# Reshaping a minibinder against an Amoebophrya tRNA-binding domain

The target is a tRNA-binding domain-containing protein from unclassified Amoebophrya.

Target sequence: MPDFYDDRLTCPLPECGGTEFEPEDTEVPEGPALCLSCGETLVPEEFPWVKKYQNFVVAAVEAAEPVKKLNKLKVRITEGEEGEDNGGFLNIVTNDLKVKAGELVVIARIGAVVPAGKSLDDGGIEVKKASVGGFPSEGMVCDAPMLDWVGGGKGAAVKLDAEKFSIGSRPPDKKPR

Starting binder: SEEEEEEEEEALVGAAASHIFLPYIHREGDKVMSEEQARRVFDRFADKYADEGLNKERVVDRMIELYREIFLGQ

All the structures and binding effects we discuss here are computed predictions, not laboratory measurements.

## 1. F21L/G29V

For F21L/G29V, predicted binding is weakened relative to the parent, our best design so far, which here is the starting binder. In the parent, F21 of helix 1 only brushes target N95, and loop residue G29 skims target K129, A130 and S131. The mutant cannot be placed reliably. A branched valine may restrict a loop that needs glycine's freedom, but we cannot separate that from losing the aromatic ring.

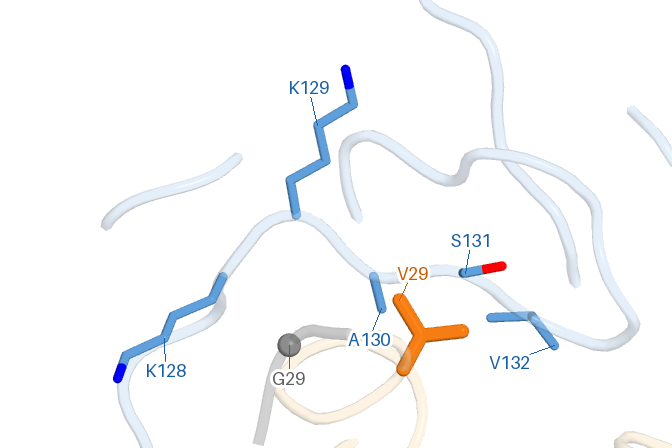
G29V laid onto the parent's pose near target K128 to V132, with the old residue in gray, the new in orange and the target's residues in blue. The close-ups each come from a single predicted structure, whose polar contacts are dashed; the description keeps to bonds found in a majority of the models.

## 2. G14N/V41R/K48R

The predicted affinity of G14N/V41R/K48R is an improvement over the parent. Binder positions 14 and 41 make no lasting target contact before or after, while the new R48 in helix 2 just reaches target D122. Elsewhere, binder L22 gains contact with target V132, binder A15 loosens from target K154, and binder R62 comes near the like-charged target K69.

Arginine near aspartate is plausible chemistry, but these mixed changes single out no replacement. All three go into the new parent.

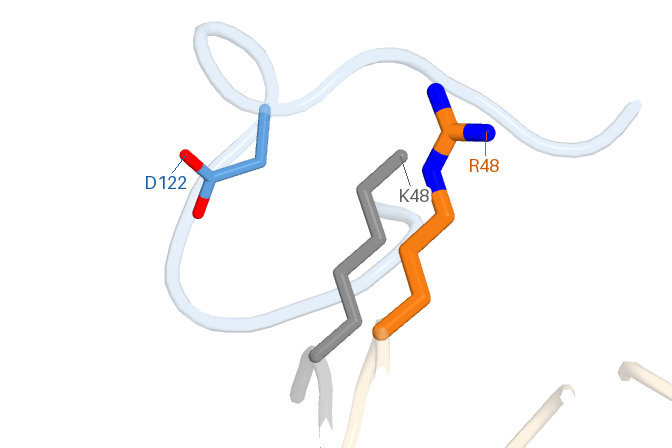
K48R beside target D122.

## 3. A15E/R27K

With A15E/R27K in place, the binder is predicted to roughly match the parent, which we keep. Both positions lie in helix 1. Glutamate at 15 grazes target K154 and G155 as alanine does, without forming a salt bridge. Lysine at 27 rests against target I125 as arginine does, presumably because both have a long hydrocarbon stem.

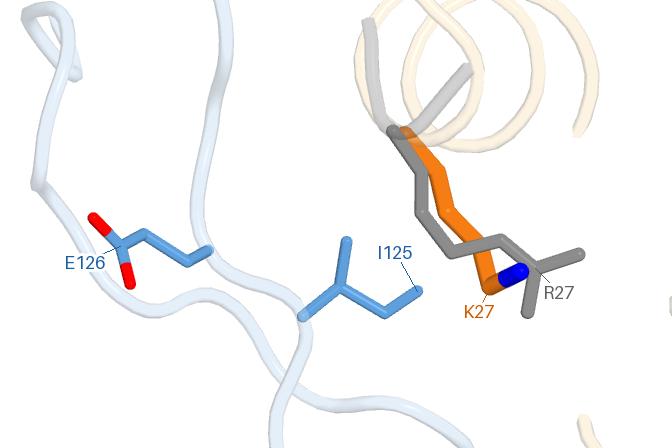
R27K with target I125 and E126.

## 4. E52G/I70N

For E52G/I70N, predicted binding is greatly weakened, and we stay with the parent. Its loop residue E52 hardly reaches target K118, whereas I70 in helix 3 nestles against target L70 and V132. The mutant has no dependable pose. A polar amide is a poor partner for that hydrophobic pair, though the more flexible loop could also contribute.

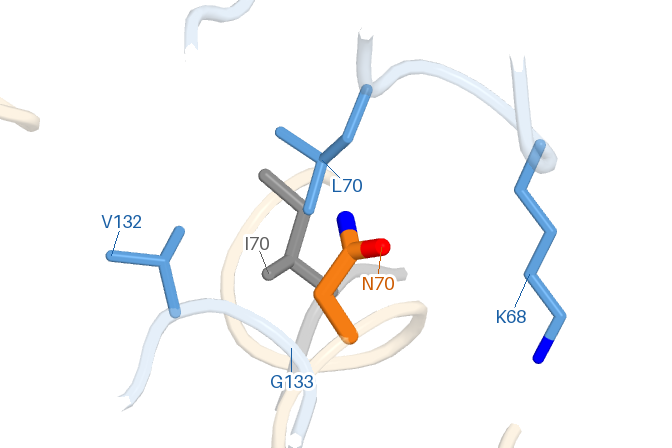
I70N with target K68, L70, V132 and G133.

## 5. S18Q/F21E/E69G

The predicted affinity of S18Q/F21E/E69G shows a steep decline from the parent, so we set it aside. The parent's S18 and F21, in helix 1, lightly touch target N95. Its E69, in helix 3, lies against target K69 and forms a salt bridge with it.

The mutant's placement is uncertain. Glycine cannot make that bridge and tends to destabilize helices, but trading phenylalanine for a charge may cost something too.

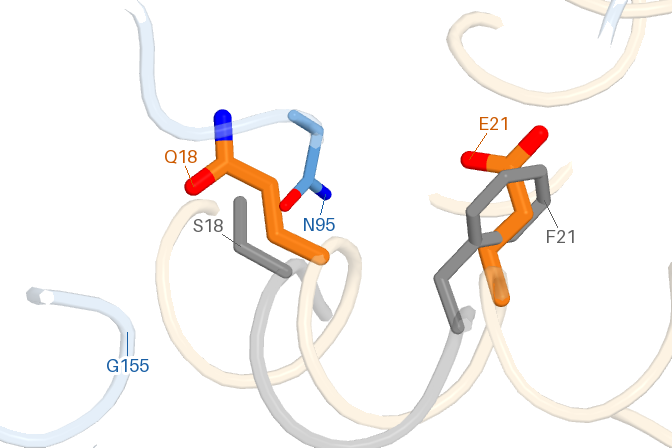
S18Q and F21E laid onto the parent's pose, with target N95 and G155.

## 6. A15Q/H26D

With A15Q/H26D in place, the binder is predicted to fall far short of the parent, which stands. Binder A15 is peripheral, but look at H26 in the same helix. It fits among target V127, A130, S137, G139 and M140, and hydrogen bonds to S137 and the backbones of K128 and G139.

No trustworthy pose emerges for the mutant. Since position 15 has already accepted glutamate, suspicion falls on aspartate, which is shorter than histidine and brings a charge into a partly hydrophobic site.

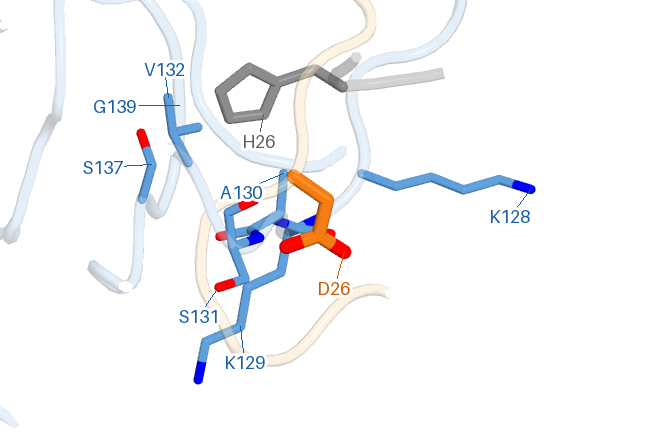
H26D laid onto the parent's pose, with target K128 to V132, S137 and G139.

## 7. A16I/E52W

For A16I/E52W, predicted binding is sharply weakened, and neither replacement is kept. The parent's A16 in helix 1 and E52 in the loop make only glancing contact with target K154 and K118, respectively. The mutant has no settled pose, and such faint contacts do not explain why.

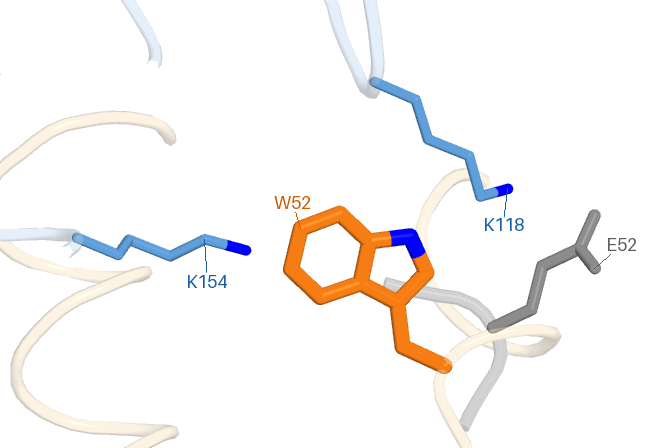
E52W laid onto the parent's pose, with target K118 and K154.

## 8. S18T/H19R/E69D

The predicted affinity of S18T/H19R/E69D falls far below the parent's, so the parent remains. Binder S18 merely skirts target N95, but H19 beside it hydrogen bonds to target D143 and leans on P145 and K154. Binder E69 supplies the bridge to target K69.

We get no reliable pose. Arginine may be too long and too positive beside target K154, and aspartate too short for the bridge, but neither is tested alone.

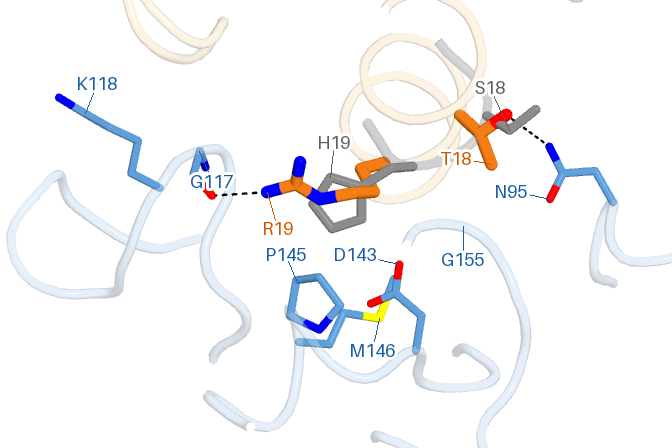
H19R and S18T with target residues including N95, D143, P145 and M146.

## 9. F45Y

With F45Y in place, the binder is predicted to underperform the parent, and we keep phenylalanine. Either ring in helix 2 meets target I125, but the mutant loses the contact between binder Y49 and target G117. Only a hydroxyl is added, so we might infer that this polar tip fits poorly and nudges the neighbouring packing.

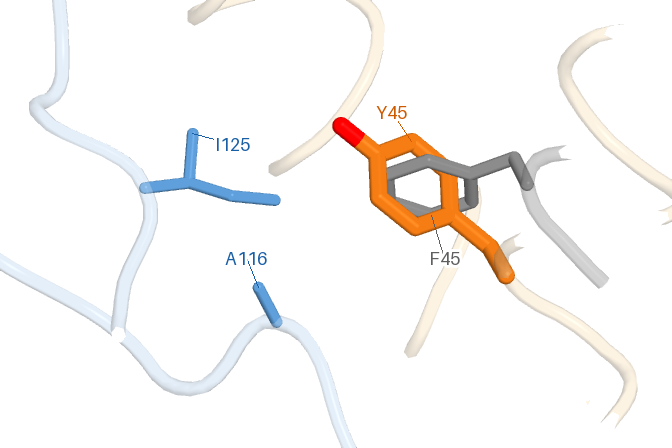
F45Y with target A116 and I125.

## 10. A16W

For A16W, predicted binding is greatly improved relative to the parent. Where alanine in helix 1 scarcely reaches target K154, tryptophan lies against it. Binder A15 regains its contact with that lysine, and binder R48 settles against target A116, although binder D51 loses its salt bridge to K154.

A broad indole can cover a lysine's hydrocarbon stem and attract its positive charge, which probably outweighs the lost bridge. This single replacement earns the credit and gives us a new parent.

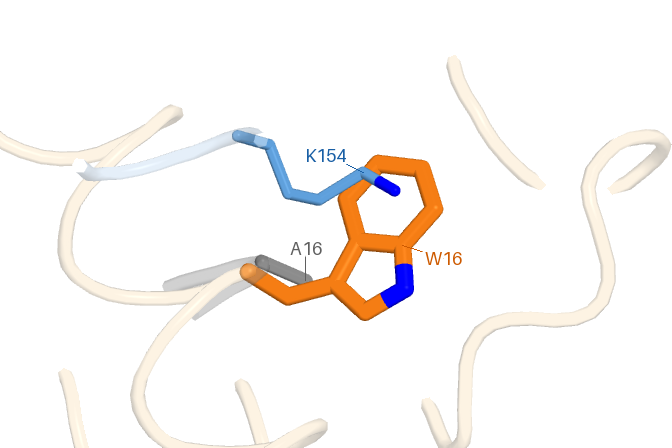
A16W beside target K154.

## 11. E7A/D30G

The predicted affinity of E7A/D30G is an improvement over the parent. Binder position 7, in helix 1, stays clear of the target. In the loop, D30 gives up its hydrogen bond to the backbone of target S131, and glycine only brushes A130 and S131. Binder G29 now bonds to S131 instead, backbone to backbone.

Glycine may let the loop lie along the target's strand, while alanine may steady the helix. We carry both forward.

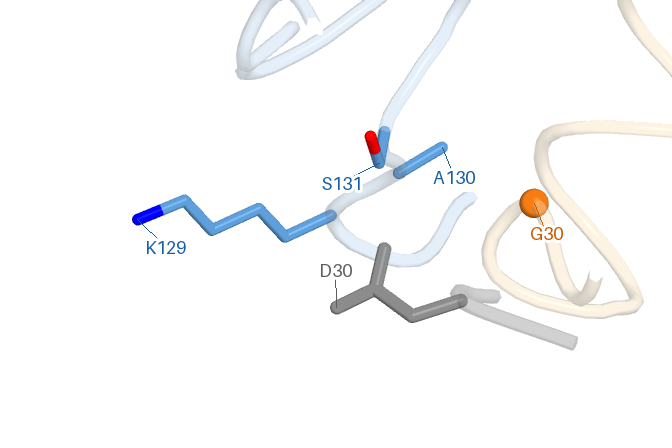
D30G with target K129, A130 and S131.

## 12. R27H

With R27H in place, the binder is predicted to be about level with the parent, so arginine stays. Histidine keeps the contact with target I125 and hydrogen bonds to the backbone of target E126, while its own backbone bonds to target K128. Binder A50 and D51 also gain bonds to target S119, but binder G29 loses its pairing with target S131. Notice that new hydrogen bonds need not add up to a predicted gain.

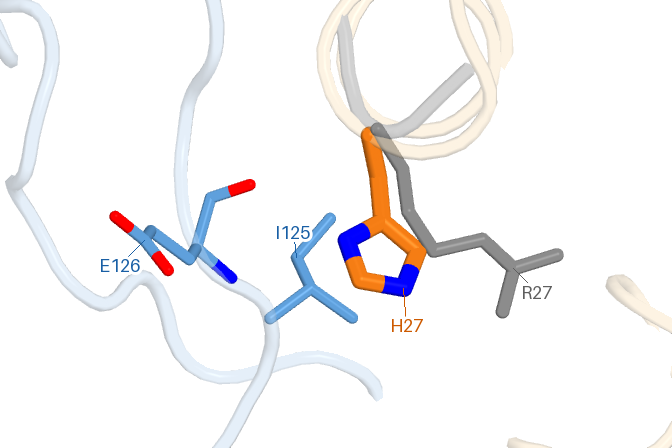
R27H with target I125 and E126.

## 13. W16A/G30T/E69R

For W16A/G30T/E69R, predicted binding is severely weakened, and the parent is retained. The binder shifts, and none of these positions holds a lasting contact. We lose the tryptophan on target K154, the loop's light touch on target A130 and S131, and the bridge to target K69. Binder G29 and R48 also lose their bonds to the backbones of target S131 and A116.

Removing tryptophan undoes a change we have tested alone, and arginine at 69 could repel the target's lysine, so several causes are likely.

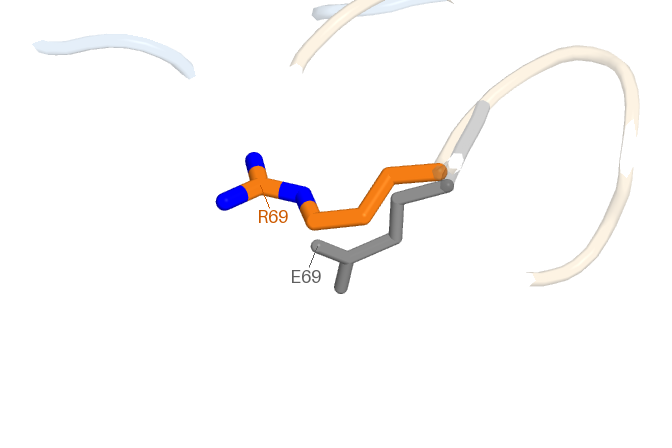
E69R with the old binder laid onto the new pose, where no target residue is close enough to be drawn.

## 14. F45W

The predicted affinity of F45W shows no real departure from the parent, which we keep. Tryptophan in helix 2 preserves the contact with target I125 and extends to target A116. There seems to be room for a larger ring, which suggests that tyrosine's difficulty lies in its hydroxyl rather than its bulk.

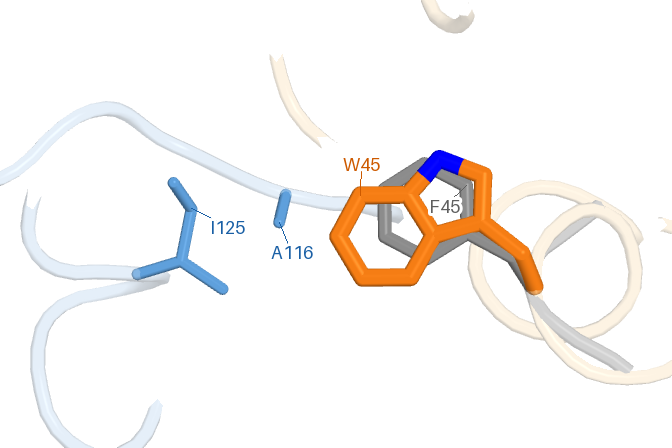
F45W with target A116 and I125.

## 15. A15V/L22F/L66Y

With A15V/L22F/L66Y in place, the binder is predicted to trail the parent badly, and we discard the mutant. Valine at 15 still meets target K154. Phenylalanine at 22 keeps leucine's contacts with target T94, N95 and V132 and adds V93. In helix 3, tyrosine at 66 presses on target K69, which leucine only grazes.

Binder N14 and S18 gain bonds to target N95, and binder Y49 reaches target K118. But binder W16 and H19 leave target K154, and binder P23 leaves target M146. The added bulk may lever helix 1 out of its seat.

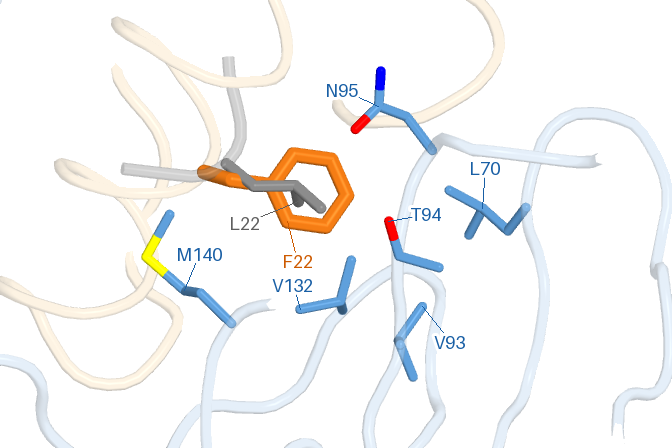
L22F with target L70, V93, T94, N95, V132 and M140.

## 16. P23F/R27V/F45T

For P23F/R27V/F45T, predicted binding is much weakened, and the parent stays. The binder moves. Where proline in helix 1 sits against target M140 and M146, phenylalanine meets T94, N95 and M140. Binder positions 27 and 45 both leave target I125, with valine skimming target N95 and G155 and threonine finding no steady partner.

Binder H19 also loses its packing against target D143, P145 and K154. Crowding at 23 and shorter side chains around the isoleucine could each contribute.

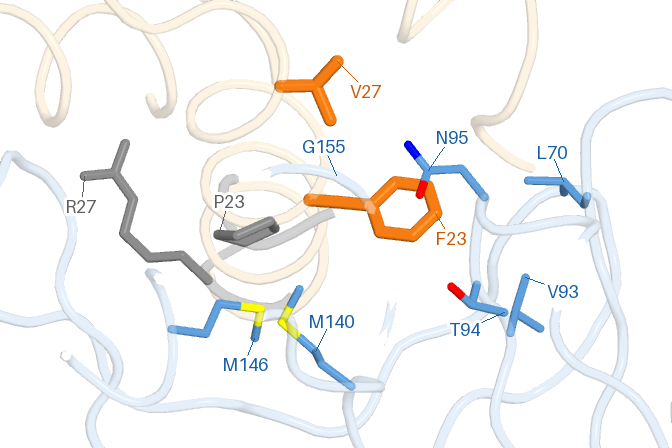
P23F and R27V with target residues including T94, N95, M140, M146 and G155.

## What the target asks of a binder

Our best design is mutant 11, which carries E7A/G14N/A16W/D30G/V41R/K48R. It has a confidently modelled interface and is predicted to bind far better than the starting binder.

Final binder: SEEEEEAEEEALVNAWASHIFLPYIHREGGKVMSEEQARRRFDRFADRYADEGLNKERVVDRMIELYREIFLGQ

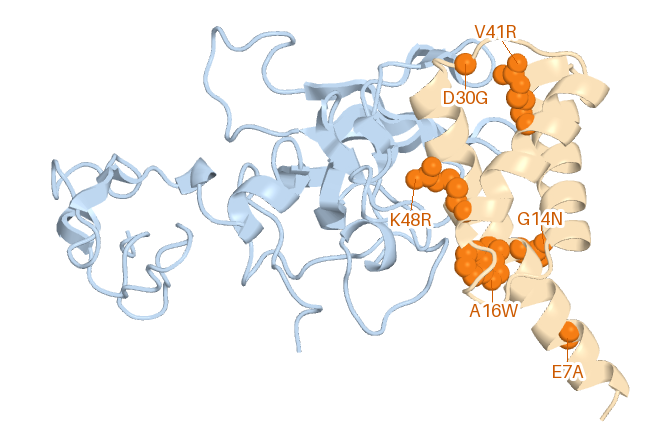
The whole final complex, with the target in pale blue, the binder in pale orange and side chains that differ from the start as orange spheres.

In helix 1, the predictions favor tryptophan at 16 against target K154, our clearest single gain. They favor keeping H19 by target D143 and P145, compact L22 and P23 by target V132 and the methionines, and H26 in its hydrogen-bonded site around target S137. Position 27 accepts arginine, lysine or histidine against target I125, and glycines at 29 and 30 appear to suit backbone pairing with target S131.

In helix 2, they favor phenylalanine or tryptophan at 45 over tyrosine, with R48 and Y49 along target A116 to K118. In helix 3, they favor hydrophobic I70 and F71 around target V132, and glutamate at 69 opposite the target's lysine.

They argue against extra bulk at binder positions 22 and 23, replacing either histidine or E69, and putting small polar residues at 45 or 70. Those warnings come from combined replacements, so we hold each one more loosely than the single tests.